# Mutating a minibinder against an E. coli phage tail fibre domain

The starting design is a 70-residue minibinder that lies against its target, a phage tail fibre protein N-terminal domain-containing protein from Escherichia coli, mainly through its fourth, fifth and sixth strands.

Starting design: DDEDFRAKVKEGDSIEVTIYRDEDGEVFAVLRLDDSNYTQVPLFKYNGLLAVMFFDREENAFVIYAYDIN

Target: MSTTTRKFKTVITDTGAKKLAQAAAPDGKPVRLTHMAVGDGGGTLPTPDSKQTRLVHEVWRHTVNRVILDATHQNRIIAELVIPPETGGFWIREIGVFDEHGDLIAVGNTAESYKPAVAEGSGRAQTFRTILTVSQHCHRGAYRG

In the sixth strand, binder Phe62 and Ile64 form backbone hydrogen bonds with target Leu33 and Val31, and the Phe62 ring sits among target Leu33, Val64, Val67, Ile77 and Ala79. Binder Tyr46, Leu49 and Ala66 cover a helical stretch of the target from Ala17 to Ala24, while binder Asp56 forms a salt bridge with target Arg32.

All structures and binding effects here are predictions from computer models of the interface, with none measured. Each round mutates the binder and compares the result with the reference, the best design so far.

## Round 1

Problem: What happens when Leu49, in the fifth strand, is mutated to Phe?

Solution: Predicted binding is far weaker. Leu49 rests against target Leu20 and Ala21, whereas the mutant cannot be placed reliably. A rigid ring may be too bulky for this spot on the helix.

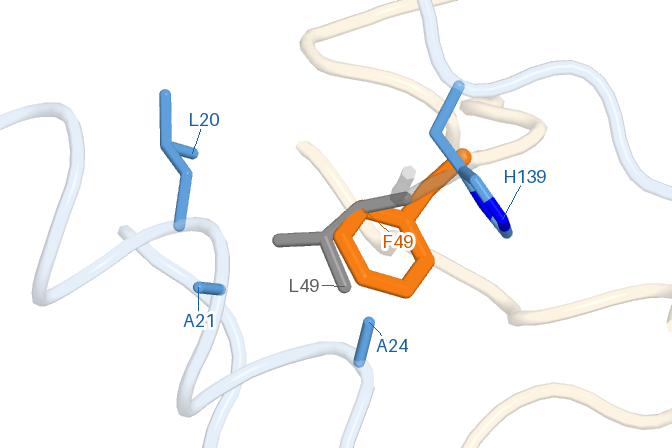
Leu49 to Phe near target Leu20, Ala21 and Ala24, with the old side chain gray, the new one orange and target residues blue. These views use one predicted model apiece and draw its polar contacts as dashes; the text goes by what most predictions agree on, which may be fewer bonds.

## Round 2

Problem: How does Gln40 to Ala, in a loop, affect the design?

Solution: It scores level with the reference, which is kept. Either side chain only grazes target Leu69, so shortening it probably costs little. Elsewhere, binder Val41 and Ala61 gain contacts while Ala7 and Phe62 lose some.

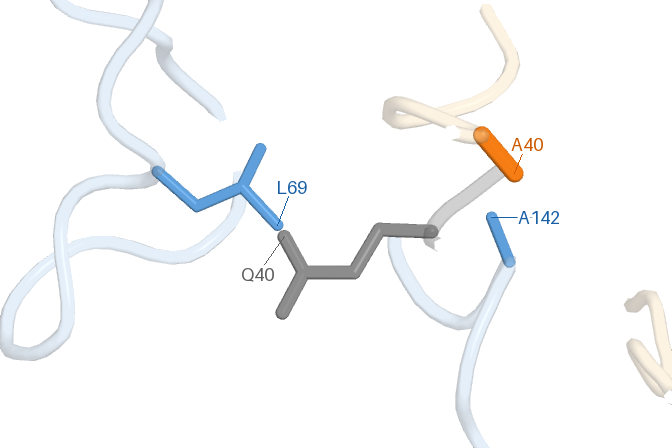
Gln40 to Ala beside target Leu69 and Ala142.

## Round 3

Problem: What comes of pairing Asn60 to Val with Val63 to Met in the sixth strand?

Solution: The pair is a much poorer predicted binder. In the reference, Asn60 skims target Leu33, Thr34 and Val64, and Val63 lies against target Pro30 and Arg32. Replacing a strand-favoring valine could disturb the backbone pairing, but the mutant's placement is uncertain and either mutation could be responsible.

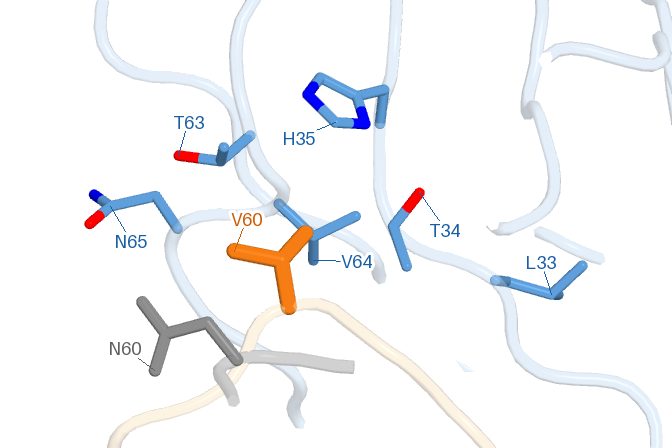
Asn60 to Val, overlaid on the earlier pose, near target Leu33, Thr34 and Val64.

## Round 4

Problem: What does Asp4 to Ser do in the N-terminal loop?

Solution: The modelled interaction gets weaker. Asp4 touches and hydrogen-bonds to target His139, while the shorter serine finds no lasting partner. Losing that link may contribute, though binder Phe62 also slips away from target Ala79 and binder Phe55 picks up target Val64.

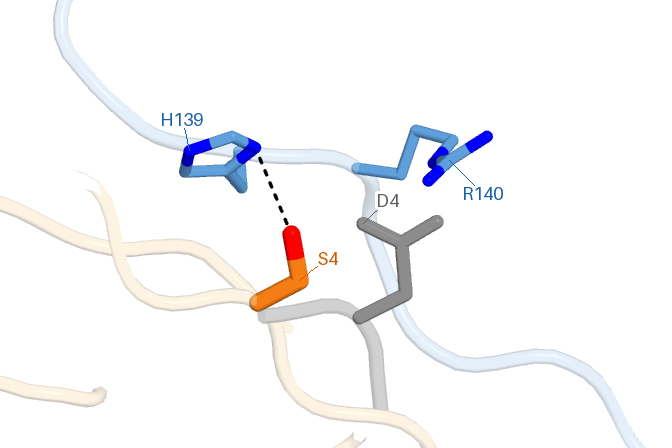
Asp4 to Ser near target His139 and Arg140.

## Round 5

Problem: How do Phe44 to Ser and Tyr46 to Met fare together in the fourth strand?

Solution: They score far below the reference. Phe44 covers target Val134 and Cys138, and Tyr46 covers target Ile12 and Ala17. With both rings gone, no dependable binding arrangement emerges. Lost hydrophobic burial is a likely cause, although neither ring is tested alone.

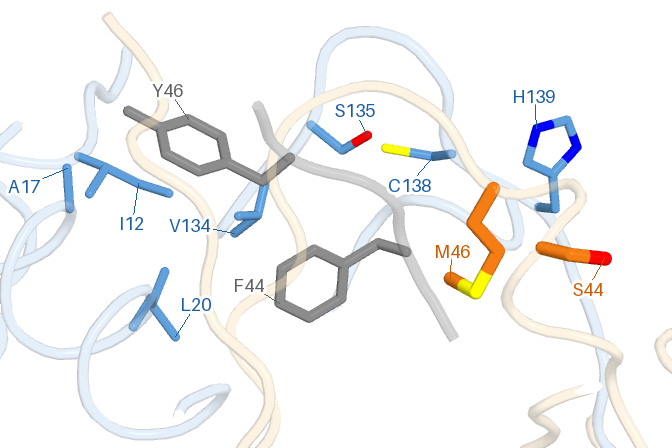
Phe44 to Ser and Tyr46 to Met, overlaid on the earlier pose, near target Ile12, Ala17, Val134 and Cys138.

## Round 6

Problem: What follows from Phe5 to Glu in the first strand, with Met53 to Ala in the fifth?

Solution: Predicted binding becomes much weaker. Phe5 only brushes target His139 through Gly141, while Met53 leans on target Ile77. The mutant has no trustworthy placement. Alanine may leave a gap at Ile77, or glutamate may unsettle the binder's own fold.

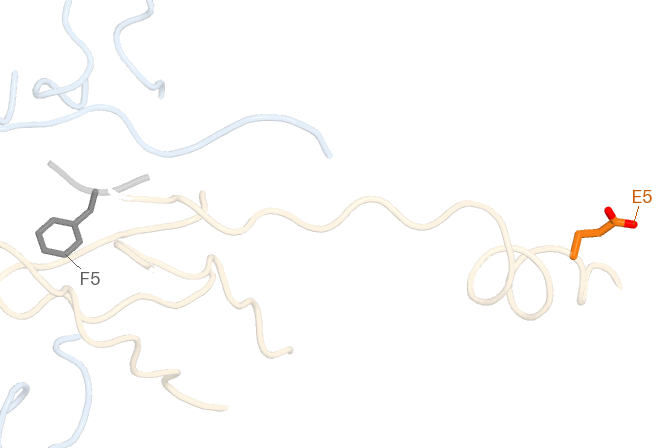
Phe5 to Glu, overlaid on the earlier pose, with no target residue close enough to draw.

## Round 7

Problem: What is the effect of Tyr65 to Leu in the sixth strand?

Solution: The result is a far poorer predicted binder. Tyr65 lies against target Pro30, and the leucine version cannot be positioned with confidence. Flat aromatic rings stack well on proline, which a branched side chain may fail to imitate.

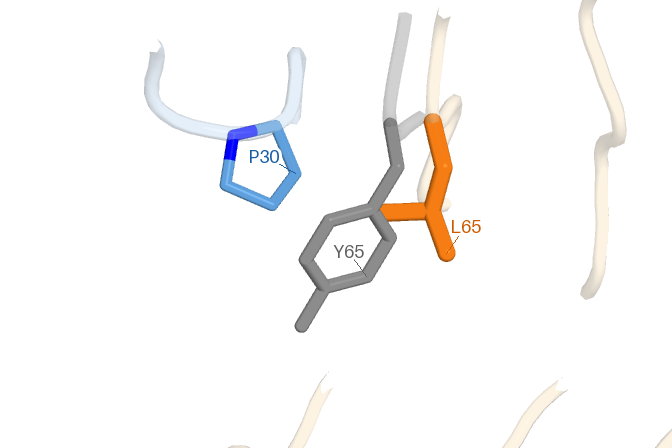
Tyr65 to Leu beside target Pro30.

## Round 8

Problem: How does the design respond to Phe62 to Asp in the sixth strand?

Solution: The modelled interaction gets far weaker. Phe62 fills the hydrophobic patch around target Leu33, Val67 and Ile77, and the mutant has no convincing fit. Aspartate would remove that packing and put a charge among nonpolar groups, which probably explains the drop.

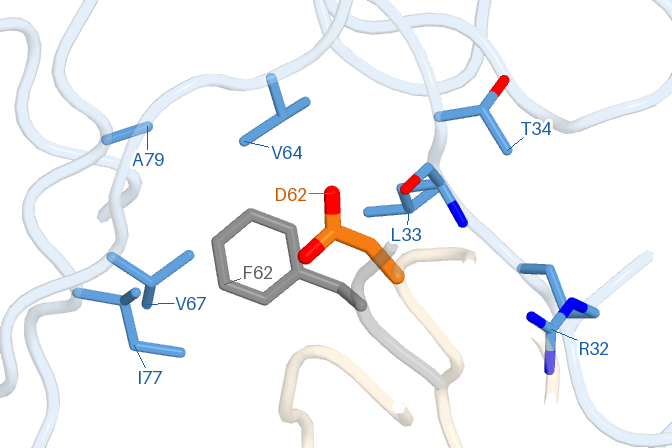
Phe62 to Asp, overlaid on the earlier pose, near target Leu33, Val64, Val67, Ile77 and Ala79.

## Round 9

Problem: What happens with Pro42 to Arg in the fourth strand?

Solution: Predicted binding is stronger, and this design becomes the reference. Pro42 touches target Leu69 and Ile77, while arginine keeps only Leu69. The binder shifts, and its Ala7 loses a backbone hydrogen bond to target Gly141. These contacts do not explain the gain, though removing proline may let the strand settle more comfortably.

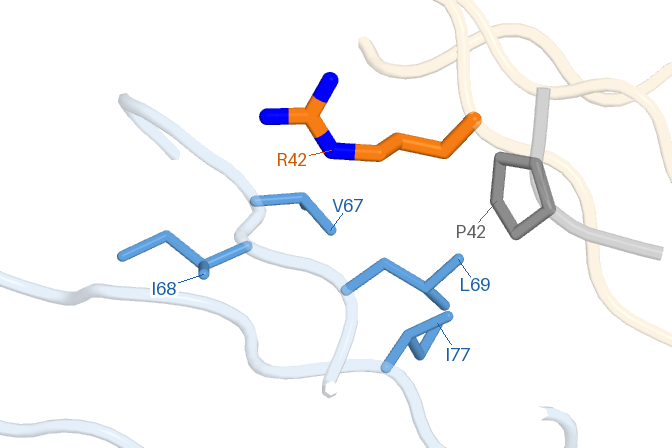
Pro42 to Arg near target Leu69 and Ile77.

## Round 10

Problem: What does Phe62 to Tyr do in the sixth strand?

Solution: Predicted binding is essentially unchanged, so Phe62 stays. Tyrosine preserves the backbone bond to target Leu33 and the packing against Leu33 and Val67. It also reaches target Val64 and hydrogen-bonds to the backbone at Arg66 and Val67. Those bonds may merely repay the cost of taking a hydroxyl out of water.

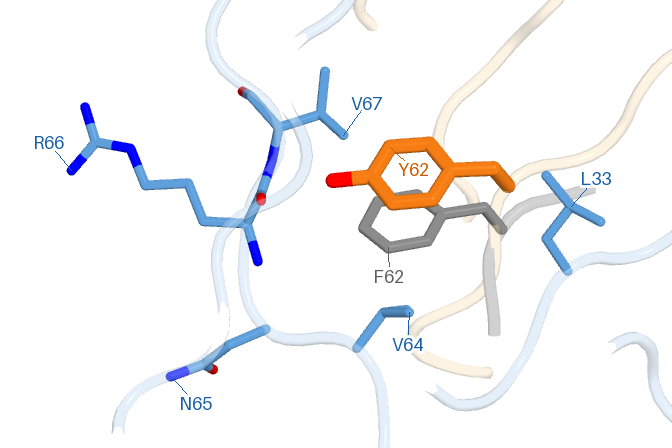
Phe62 to Tyr among target Leu33, Val64, Arg66 and Val67.

## Round 11

Problem: How does Phe28 to His, in the third strand, compare?

Solution: It scores below the reference. Neither residue makes lasting contact with the target, yet the binder moves. The contacts offer no explanation; a more polar ring may alter the binder's internal packing.

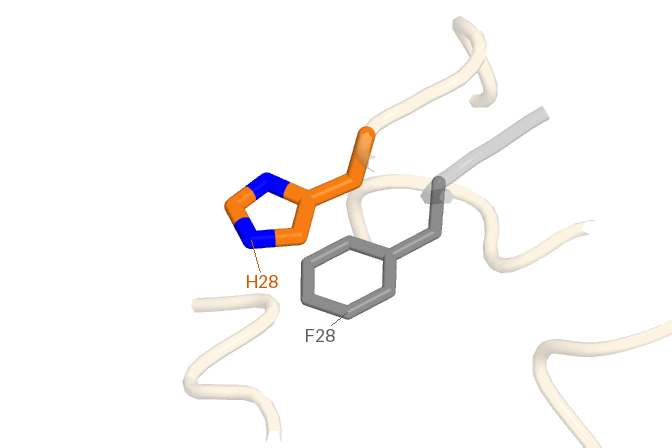
Phe28 to His, with the old binder overlaid on the new pose and no target residue close enough to draw.

## Round 12

Problem: What results from Phe44 to Tyr in the fourth strand, plus Asn47 to Glu in a loop?

Solution: The modelled interaction weakens. As the binder shifts, the ring at 44 leaves target Val134 for Asn75 and Ile77. Position 47 stays clear of the target in both designs. Losing Val134 could matter, but the two mutations cannot be separated.

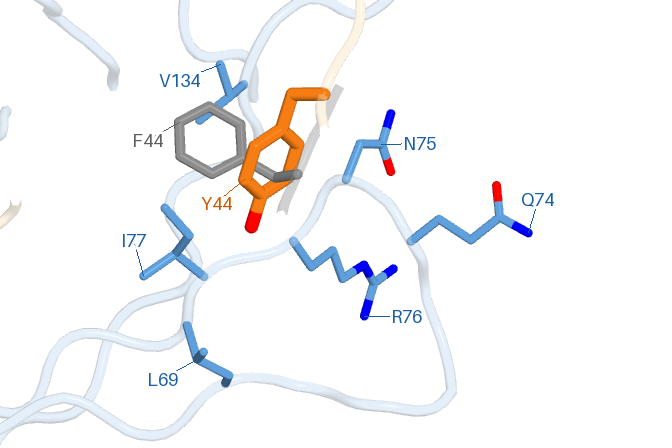
Phe44 to Tyr near target Asn75, Ile77 and Val134.

## Round 13

Problem: How do Leu49 to Arg and Tyr67 to Ile, in the fifth and sixth strands, fare?

Solution: Together they make a much poorer predicted binder. Leu49 meets target Leu20 and Ala21, and Tyr67 lightly touches target Ala24. The mutant's position is unresolved. Like phenylalanine in round 1, arginine may be too large here, and it adds a charge, though Ile67 could also contribute.

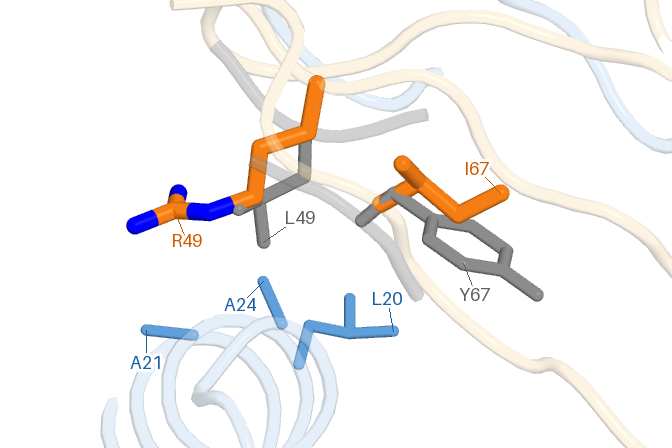
Leu49 to Arg and Tyr67 to Ile near target Leu20, Ala21 and Ala24.

## Round 14

Problem: What comes of Asp2 to Tyr in the N-terminal loop, with Ala51 to Leu in the fifth strand?

Solution: This design scores above the reference and replaces it, carrying both mutations forward alongside Arg42. Leu51 reaches target Leu20, which alanine does not, while neither residue at position 2 holds a steady contact. The binder shifts, bringing its Phe44 against target Asn75. Added hydrophobic packing is a plausible cause, but Leu51 is not tested alone.

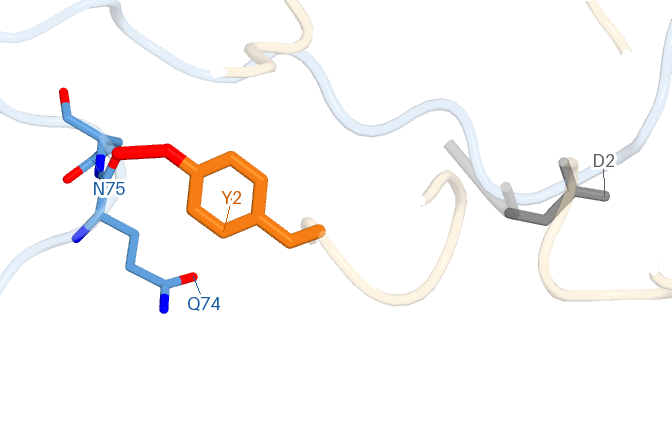
Asp2 to Tyr, with the old binder overlaid on the new pose, near target Gln74 and Asn75.

## Round 15

Problem: What happens when Asp4 to Arg, in the N-terminal loop, joins Tyr65 to Phe in the sixth strand?

Solution: The modelled interaction holds about steady, and neither mutation is kept. Asp4 now forms a salt bridge with target Arg140, whereas Arg4 merely grazes target His139. Phe65 still covers target Pro30, suggesting that the ring matters more than the hydroxyl. New contacts from binder Tyr2 to target His137 and binder Ala61 to target Thr34 may offset the lost bridge.

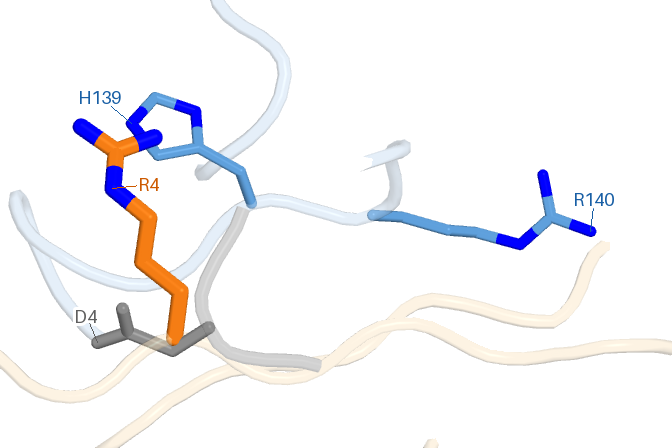
Asp4 to Arg near target His139 and Arg140.

## Round 16

Problem: What is the effect of Glu59 to Arg, in a loop, with Phe62 to Tyr in the sixth strand?

Solution: The pair scores about even with the reference, which stays. Glu59 has only slight contact with target Arg32, and Arg59 brings a like charge near it. Tyr62 hydrogen-bonds to the backbone of target Val67 but gives up Ile77 and Ala79. As in round 10, extra hydrogen bonding comes with no predicted advantage.

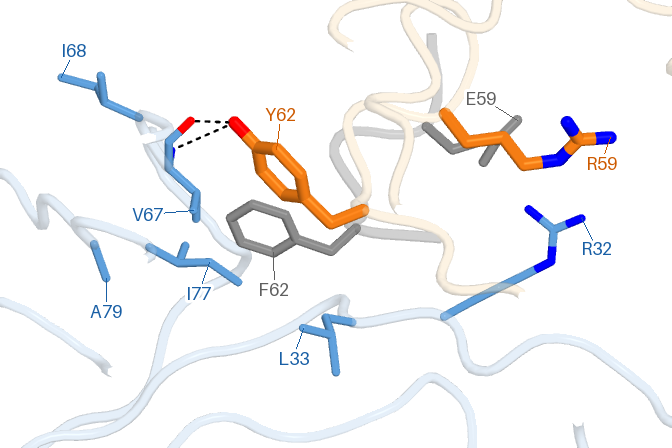
Glu59 to Arg and Phe62 to Tyr near target Arg32, Leu33, Val67 and Ile77.

## Round 17

Problem: What does Lys45 to Pro do in the fourth strand?

Solution: Predicted binding is weaker. Lys45 skims target Val134 through His137, while proline settles against Gln136 and the binder shifts. Proline has no backbone NH and restricts strand geometry, which may outweigh the closer contact.

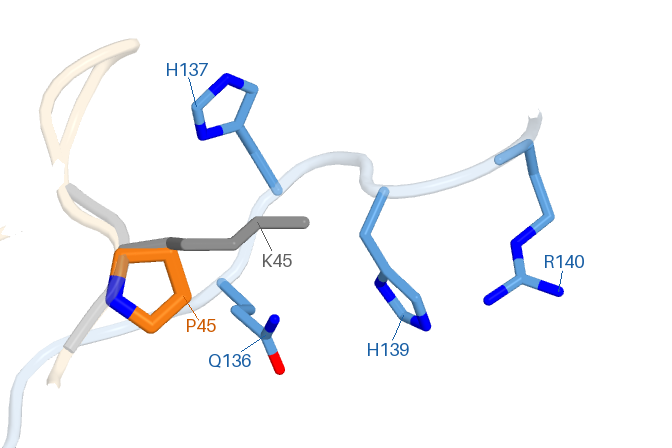
Lys45 to Pro near target Gln136 and His137.

## Round 18

Problem: How does Asp4 to Arg, in the N-terminal loop, fare with Met53 to Ser in the fifth strand?

Solution: The design scores far below the reference. The salt bridge to target Arg140 disappears, and Ser53 hardly reaches target Ile77. The binder shifts, with its Gln40 leaving target Leu69 and its Phe62 leaving target Ala79. Because Arg4 is tolerated in round 15, shrinking Met53 is the likelier cause, consistent with round 6, though it is never isolated.

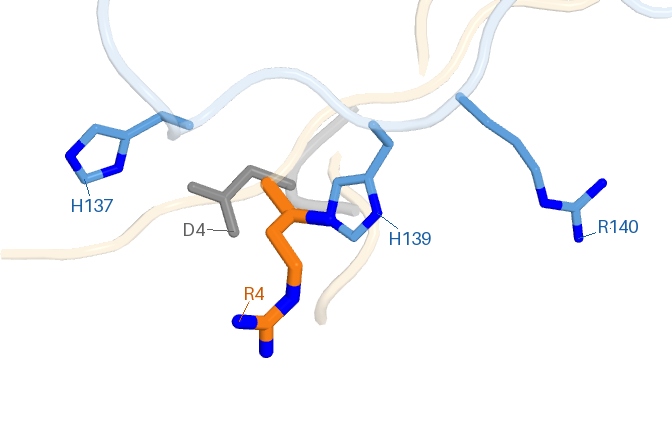
Asp4 to Arg near target His137, His139 and Arg140.

## The final design

The best design is that of round 14, carrying Asp2 to Tyr, Pro42 to Arg and Ala51 to Leu. Its predicted binding is far stronger than the starting design's, and its interface is modelled with confidence.

Final design: DYEDFRAKVKEGDSIEVTIYRDEDGEVFAVLRLDDSNYTQVRLFKYNGLLLVMFFDREENAFVIYAYDIN

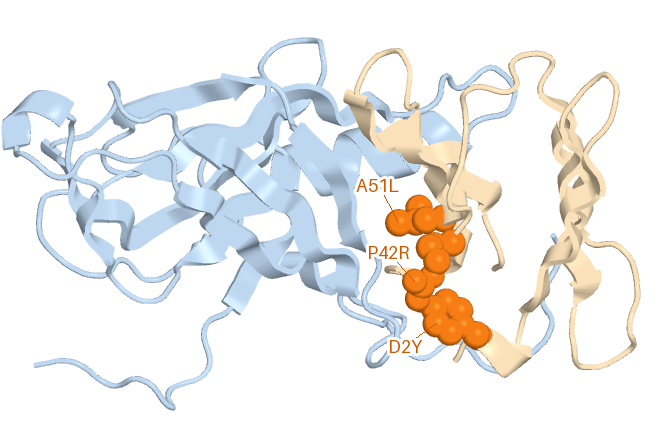
The final complex, with the target pale blue, the binder pale orange and side chains that differ from the start as orange spheres.

## What this target wants

The predictions favor a binder strand paired with target Val31 and Leu33 and flanked by hydrophobic side chains. Binder position 62 suits Phe or Tyr against target Leu33 and Val67, and position 65 suits an aromatic ring over target Pro30. Binder Leu49, Leu51 and Ile64 gather around target Leu20, while Phe44, Tyr46 and Met53 cover the surface formed by target Ile12, Ile77 and Val134.

At the edges, the models prefer Arg to Pro at binder position 42, where it finally meets target Leu69 and the Gln74 backbone. Binder Asp56 and Asp4 complement target Arg32 and Arg140, although the Asp4 bridge appears dispensable in one combination.

The predictions disfavor Asp at binder position 62, Leu at 65, Phe at 49, Pro at 45, Ser at 4 and His at 28. Paired mutations also caution, less directly, against charging position 49, shrinking Met53 or removing the rings at 44 and 46.